Interviewer: The site's only tryptophan sits on a helix, with acidic and hydrophobic side chains for neighbours. It belongs to a RelE/ParE family toxin from a type II toxin-antitoxin system of Chitinophagaceae, possibly just one domain of the protein.

The target is: MIYNVVFSDRSRKELEESWAWYEERQYGLGDRFSEAVINVIEQIETDPDKGLSRNTRFREAIVKTFPFLVIYRVDKQDKVIFIHSIFHSNRNPRGKYKV

The starting nanobody is: QVQLQESGGGSVQAGGSLTLSCAASGYTSSILIMGWFRQAPGKENEGVAAIKLLIGRTTYADSVKGRFTISRDNAKDTVYLRMNSLKPEDTAIYYCASLTRRPRGGERRIYWGQGTQVTVSS

Modelled complex:
Amino acid sequence: MIYNVVFSDRSRKELEESWAWYEERQYGLGDRFSEAVINVIEQIETDPDKGLSRNTRFREAIVKTFPFLVIYRVDKQDKVIFIHSIFHSNRNPRGKYKV
Amino acid sequence: QVQLQESGGGSVQAGGSLTLSCAASGYTSSILIMGWFRQAPGKENEGVAAIKLLIGRTTYADSVKGRFTISRDNAKDTVYLRMNSLKPEDTAIYYCASLTRRPRGGERRIYWGQGTQVTVSS
């Protein structure tokens, strides 16, 4: 089954900001971060239900090496994986699911 | 699953400019990187410029830095290669390429356009 992957405005901004933060610390580190996120997205596409379910709406997948979660939902009817947030693990978890 | 269509090639005098376009269709949300390669007669395929679509980072071959600019439109399904200060050694077939995310159980794939000729005469 082929899913269309869609990034929310929130997740796109979070990815760009986190990429820039890492790249400012070390040339190429932002690229390693974005590659780690891409690897998680590829894993989600392979097995959309594998991510830890925290509620009926969202799942979480761990970004390897970096302290981030990919928070996503799967719309099996429309065949969409919606990336809600690229969430830094040290932030207040109440913010995980905000629009 | 991705189709690429180049346009904008042609002949130009040294010092001139051309802009190539590459339009992607199909499963374009899977595209990670779009870029340009070129092959001159008797030479190997050479990477020219690339853009990582998710974050917008660009890279260039040393031979074209400062002269060529890769960019994308707001929809990110089309990339452009603006080529300034062209030299005879830029003469080549220019290929658009895209690297996509892994399909289920597979490998990342590179999709290629058919190529567009750029000829720079002295």

How do they meet?

Designer: All the structures and outcomes here come from computation, not measurement. Numbering runs sequentially along each chain. The binder's CDR2 covers that tryptophan, the target's W19, and the nearby F7 and L15. CDR1 reaches the target's N-terminal stretch and I38, while CDR3 arginines face its acidic E35, E42 and E45. Each step alters the running best, and changes carry forward only if they improve on it.

Interviewer: Is Y27M+P103V predicted to improve on the starting binder?

Designer: Yes, and it becomes the running best. In CDR1, methionine rests against the target's I2, as tyrosine did. In CDR3, proline had no steady contact, but valine also reaches I2. The binder's L54 gains the target's I38, its R101 trades contact with V5 for a hydrogen bond to the Y3 backbone, and its R57 stops packing against D31. Better hydrophobic cover of I2 may help, though neither change is isolated.

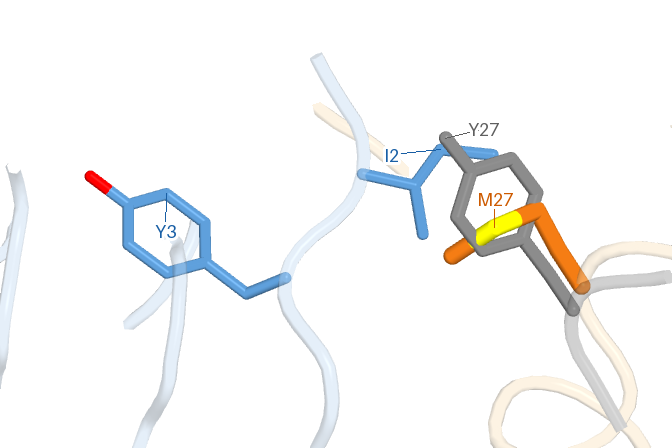
Y27M beside the target's I2 and Y3, with the old side chain gray, the new one orange and target residues blue. In every panel, a dashed line is a polar contact in that particular model; the text counts only contacts that most of the models share.

Interviewer: Say whether V103A+R108I raises predicted binding.

Designer: It doesn't; it lowers it sharply. The binder's R108, in CDR3, forms salt bridges with the target's E35 and E42 and a hydrogen bond to N39. Isoleucine can do neither, and alanine offers I2 less surface than valine. The variant has no reliable placement, so these explanations are inferences.

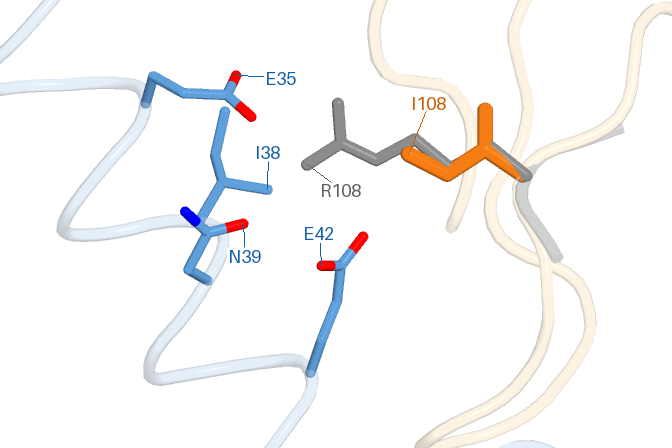
R108I laid onto the earlier pose, near the target's E35, N39 and E42.

Interviewer: Assuming S29G+R57L were built, would it beat the running best?

Designer: Probably not; it is predicted to fall short, with no dependable binding mode. The binder's R57, in CDR2, lies against the target's W19 and Y27 and pairs with E23 and D31. Leucine keeps a greasy surface but no charge. Glycine in CDR1 also removes the serine hydroxyl that bonds to the target's N4.

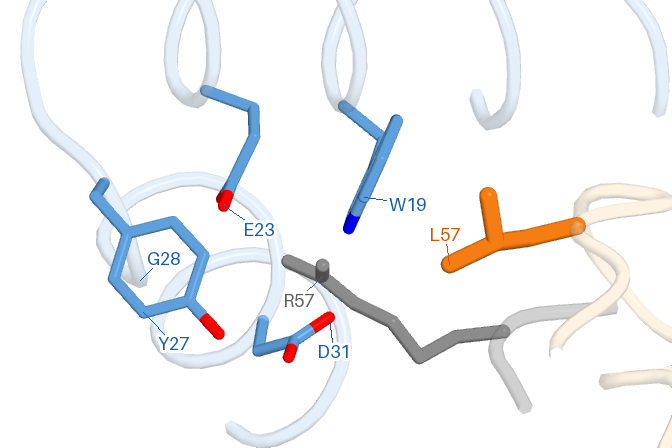
R57L among the target's W19, E23, Y27 and D31.

Interviewer: Does R101Q+R108V strengthen the binder's hold?

Designer: No, predicted binding gets much weaker, and the pose is uncertain. The binder's R101 lies along the target's E42 and forms a salt bridge with E45. Glutamine can hydrogen-bond but is neutral, and valine abandons R108's polar partners. The acidic helix is probably left short of positive charge.

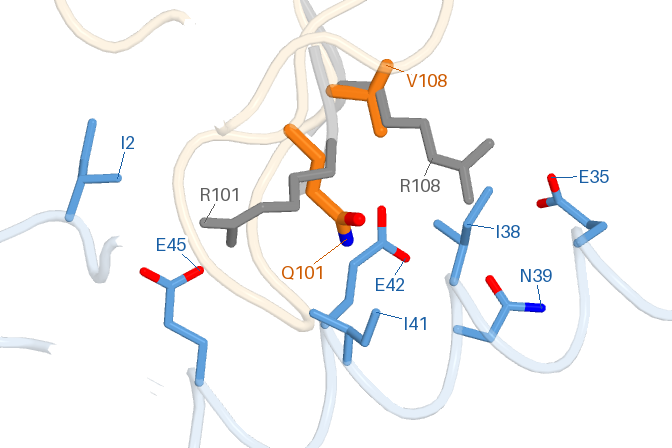
R101Q and R108V laid onto the earlier pose, near the target's E35, E42 and E45.

Interviewer: Is R101P+R108E predicted to be an improvement?

Designer: No, a long way backward, without a clear placement. Proline gives up the salt bridge to the target's E45 and constrains CDR3. Glutamate would bring negative charge to the target's E35 and E42, likely turning attraction into repulsion.

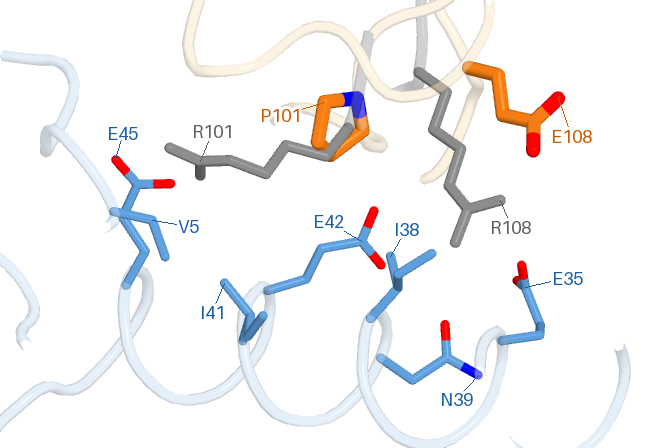
R101P and R108E laid onto the earlier pose, near the target's E35, E42 and E45.

Interviewer: Say whether R57S+R102N raises binding.

Designer: It doesn't; predicted binding drops steeply and no pose stands out. Serine is too small to replace arginine across the target's W19 and Y27. The binder's R102, in CDR3, holds the target's E42 by packing, a salt bridge and a backbone hydrogen bond. Asparagine might keep the backbone bond, but lacks the charge.

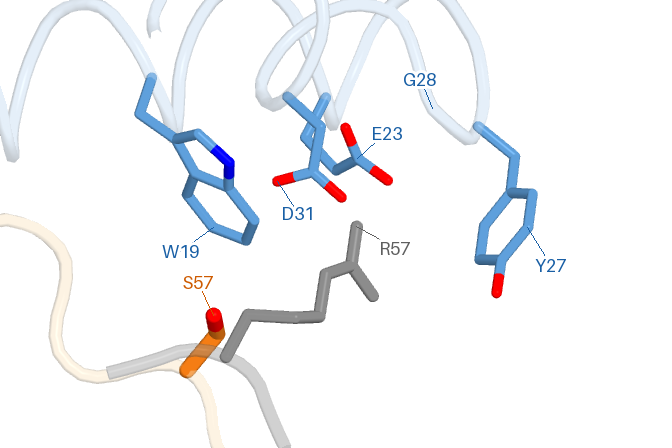
R57S with the target's W19, E23, Y27 and D31.

Interviewer: If R102N+R104F were made, would it beat the running best?

Designer: Probably not; it is expected to fall far short, with its position unresolved. The binder's R104, also in CDR3, leans on the target's M1, which phenylalanine could in principle do too. Losing R102's salt bridge to E42 is the easier explanation, but the changes cannot be separated.

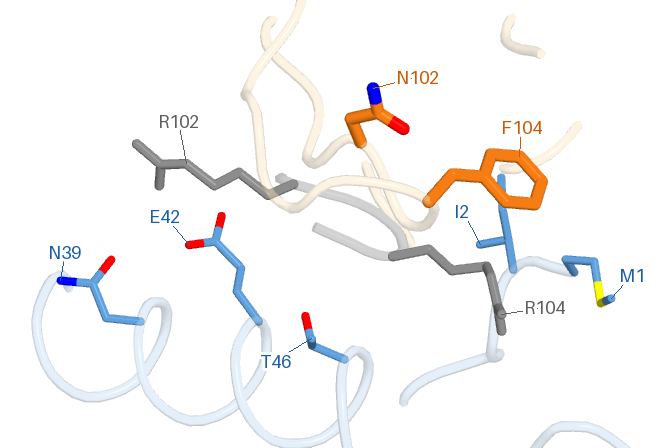
R102N and R104F laid onto the earlier pose, near the target's M1, E42 and T46.

Interviewer: Does L99K+R104K strengthen the hold?

Designer: Yes, in the prediction, and both CDR3 changes carry forward. Neither leucine nor lysine at 99 makes steady contact, and K104 only grazes the target's T46, where arginine met M1. The binder's L54 gains a backbone hydrogen bond with the target's R12, while its S29 loses the bond to N4. Extra positive charge may suit this acidic site, but the contacts don't clearly explain the gain.

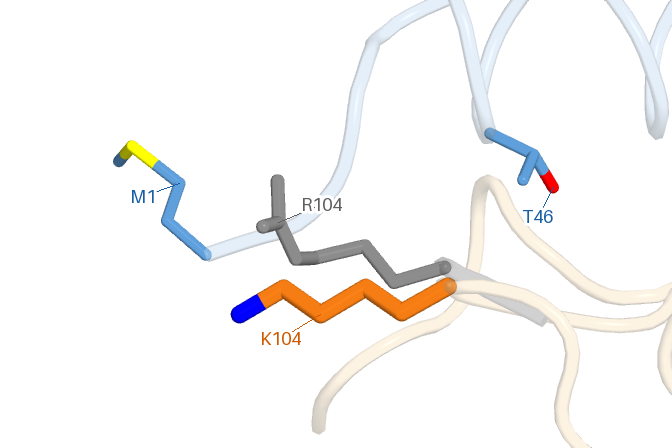
R104K near the target's M1 and T46.

Interviewer: Is S29L+L54S an improvement on the running best?

Designer: No, a large predicted setback, with no trustworthy pose. The binder's L54, in CDR2, nestles among the target's F7, L15 and I38, and small, polar serine would leave that hydrophobic patch uncovered. Leucine at 29 might also crowd the target's I2, Y3 and N4, which serine only brushes.

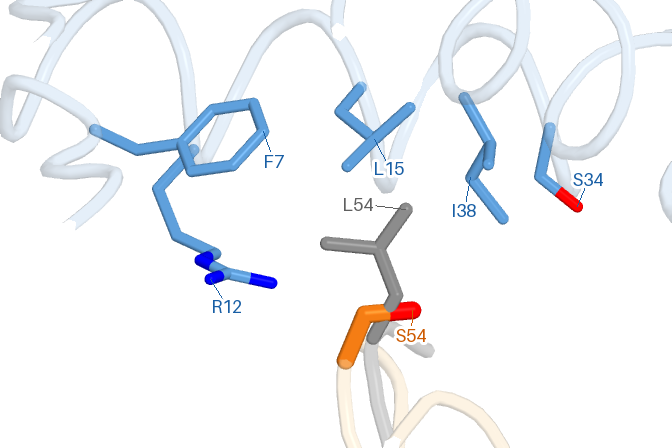
L54S laid onto the earlier pose, among the target's F7, R12, L15 and I38.

Interviewer: Say whether S30N+I55R raises binding.

Designer: It doesn't; computed binding falls heavily and the placement is doubtful. The binder's I55, in CDR2, sits against the target's L15 and W19. Arginine would put a charge on that nonpolar surface, so positive charge probably isn't welcome everywhere. The binder's S30, in CDR1, only skims I2, leaving asparagine's part unclear.

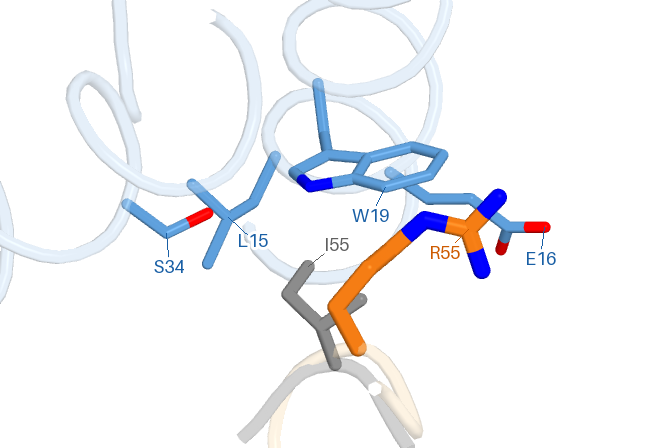
I55R beside the target's L15, E16 and W19.

Interviewer: Would L32V+R102S, once built, outdo the running best?

Designer: Probably not; it is predicted to trail badly, without a settled pose. The binder's L32, in CDR1, contacts the target's I38, and the shorter valine may not reach. Serine at 102, like asparagine, cannot form the salt bridge to E42.

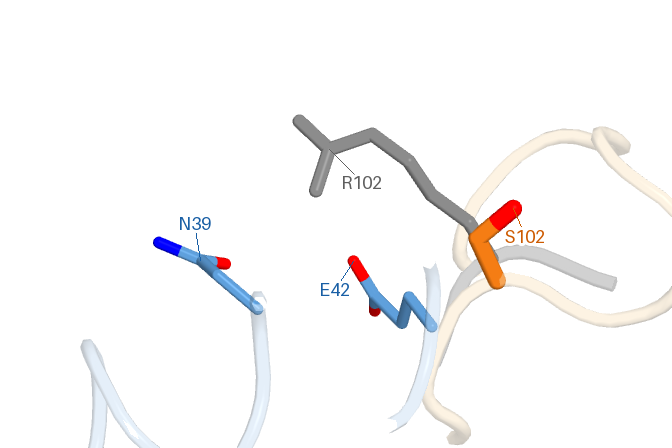
R102S near the target's N39 and E42.

Interviewer: Does K99P+K104S tighten the binder's grip?

Designer: No, modelled binding gets far weaker, and the pose is unreliable. The contacts say little, since the binder's K99 has no steady partner and K104 hardly meets the target's T46. Proline may distort CDR3, or losing both positive charges may matter.

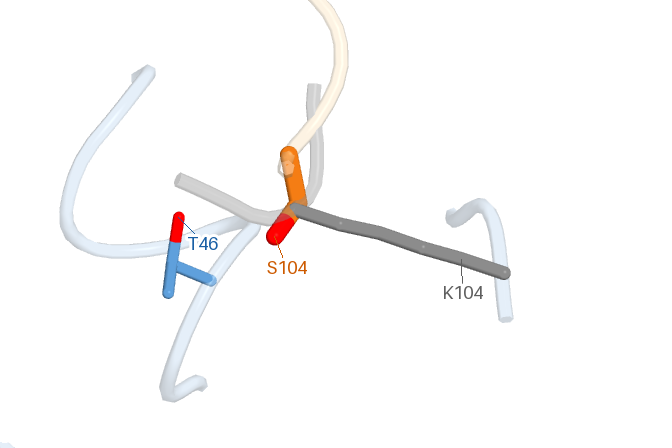
K104S beside the target's T46.

Interviewer: Is S29A+L32I predicted to be an improvement?

Designer: Yes, and this CDR1 pair joins the running best. Alanine brushes the target's I2, Y3 and N4 as serine did, and isoleucine keeps leucine's contact with I38. The binder's R57 again packs against the target's D31. Serine's hydrogen bond was already gone, and isoleucine's branching may fit better, but such similar contacts don't reveal the cause.

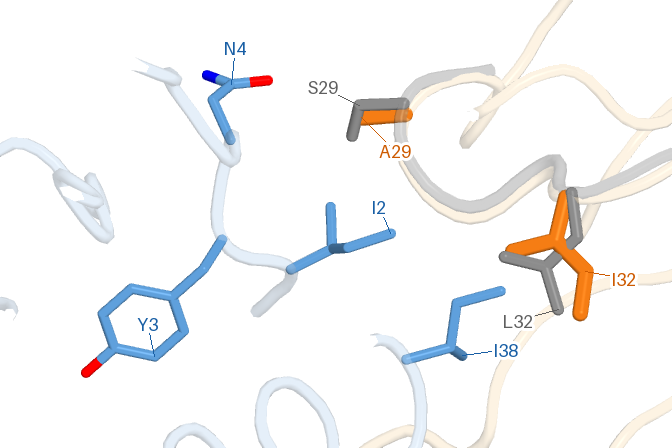
S29A and L32I with the target's I2, Y3, N4 and I38.

Interviewer: Say whether R102N+R108F raises binding.

Designer: It doesn't; the prediction is much lower, with no convincing placement. Both binder arginines form salt bridges with the target's E42, and R108 also engages E35 and N39. Neither an amide nor an aromatic ring supplies the charge those glutamates appear to need.

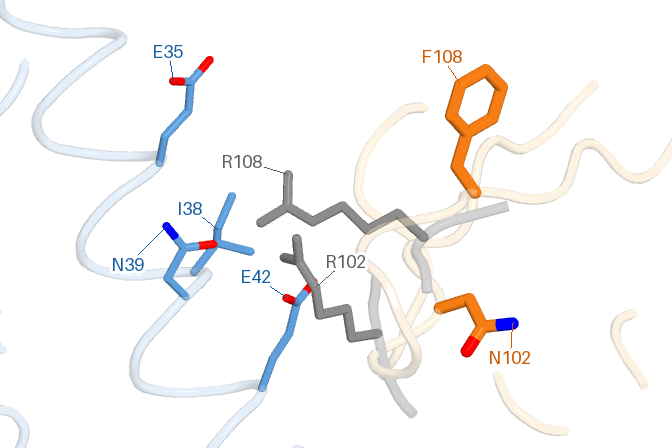
R102N and R108F near the target's E35, N39 and E42.

Interviewer: Assuming A29N+K52R were built, would it come out ahead?

Designer: Probably not; they are predicted to be about even, so the running best stays. Asparagine goes beyond alanine's light touch, lying against the target's N4 and hydrogen-bonding to it and to the V5 backbone. In CDR2, arginine keeps lysine's salt bridge to the target's D31 and adds packing. The new polar bonds may merely replace bonds to water.

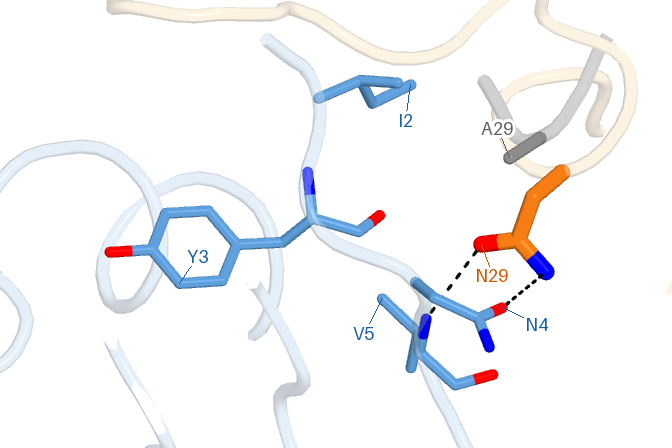
A29N beside the target's I2, Y3, N4 and V5.

Interviewer: Does R57H+R101K strengthen the hold?

Designer: No, predicted binding weakens greatly and the pose becomes uncertain. Histidine is shorter and mostly neutral, a poor substitute between the target's E23 and D31, and may miss R57's hydrogen bond to the target's Y27. Lysine keeps R101's charge, but might not span both E45 and the Y3 backbone.

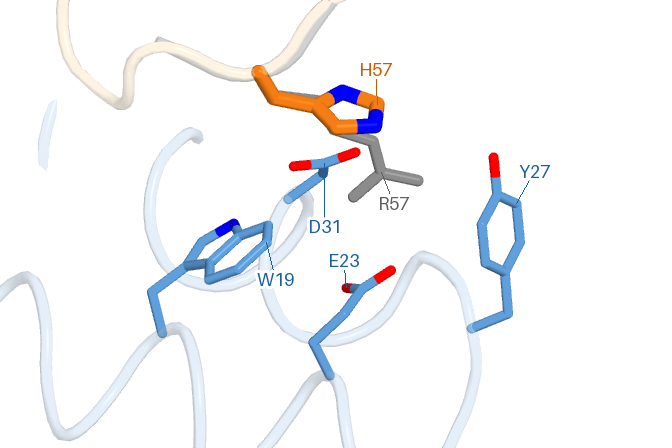
R57H laid onto the earlier pose, among the target's W19, E23, Y27 and D31.

Interviewer: Is S30L+R108F an improvement?

Designer: No, a major predicted decline, with no firm pose. Leucine adds bulk where the binder's S30 just skims the target's I2. Phenylalanine again removes the salt bridges to E35 and E42, this time with R102 intact, suggesting that R102 may not compensate.

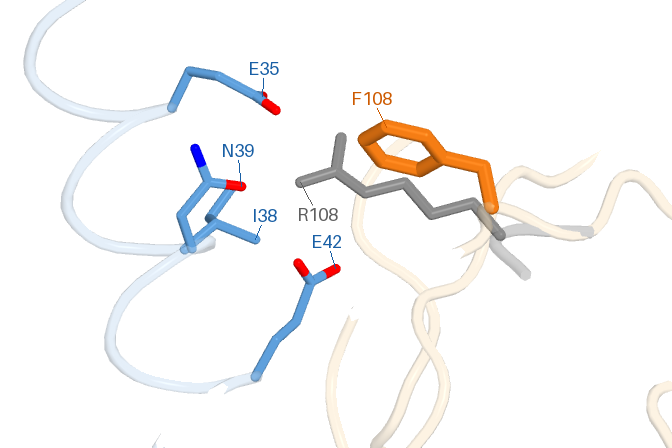
R108F laid onto the earlier pose, near the target's E35, I38, N39 and E42.

Interviewer: Say whether S30N+R108S raises binding.

Designer: It doesn't; expected binding is far lower and the placement unclear. Serine is polar, but short and uncharged, so it probably cannot link the target's E35, N39 and E42. Asparagine at binder position 30 has now featured in two large losses and could contribute too.

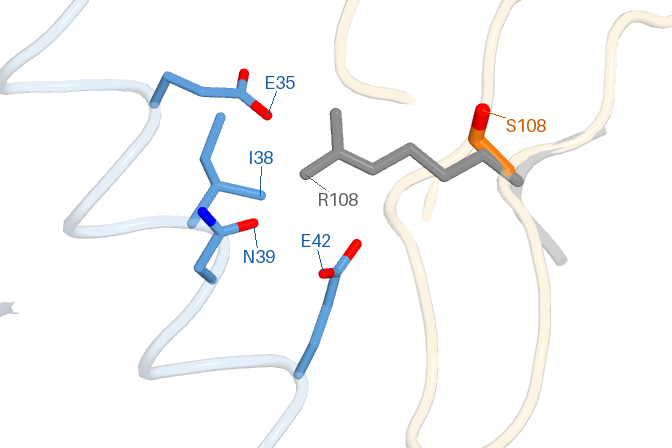
R108S laid onto the earlier pose, near the target's E35, N39 and E42.

Interviewer: If R57K+R108P were built, would it beat the running best?

Designer: Probably not; it is predicted to fall well behind, with no credible pose. Lysine retains charge for the target's E23 and D31 but lacks arginine's flat end, which suits aromatic rings like W19. Proline removes R108's salt bridges and may bend CDR3, so lysine cannot be judged alone.

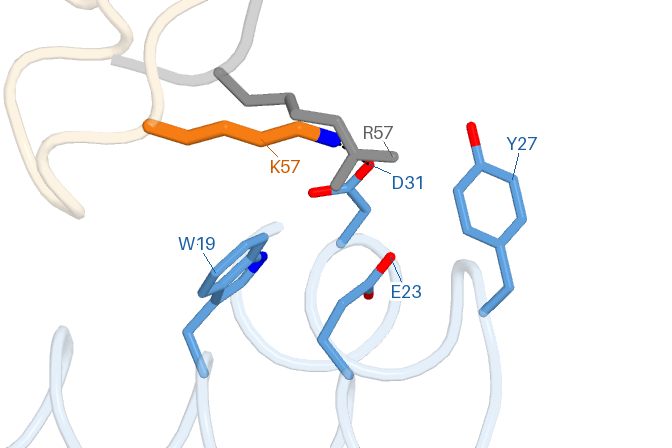
R57K among the target's W19, E23, Y27 and D31.

Interviewer: Which design is best overall?

Designer: The one carrying Y27M+S29A+L32I+L99K+P103V+R104K. It is predicted to bind far better than the start, with moderate confidence in the interface.

Its sequence is: QVQLQESGGGSVQAGGSLTLSCAASGMTASIIIMGWFRQAPGKENEGVAAIKLLIGRTTYADSVKGRFTISRDNAKDTVYLRMNSLKPEDTAIYYCASKTRRVKGGERRIYWGQGTQVTVSS

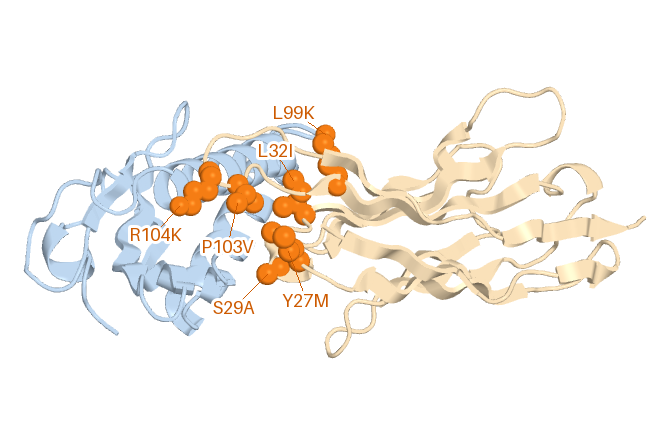
The final complex, with the target pale blue, the binder pale orange and side chains that differ from the start as orange spheres.

Interviewer: What does this target want from a binder?

Designer: The predictions favor positive charge at its acidic residues and hydrophobic cover between them. That means binder arginines at 101, 102 and 108 for the target's E35, E42 and E45, and at 57 for E23, D31 and the rings of W19 and Y27. Lysine or arginine appears to serve at 52, opposite D31. The binder's L54, I55 and I32 cover the target's F7, L15, W19 and I38, while its M27 and V103 cover I2. The best design also has a small side chain at 29 and lysines at 99 and 104.

The predictions argue against replacing the arginines at 57, 101, 102 and 108, putting polar or charged groups at 54 or 55, or introducing proline at 99, 101 or 108. Extra hydrogen bonds at the edge need not pay. Every change comes paired with another, so each preference remains an inference.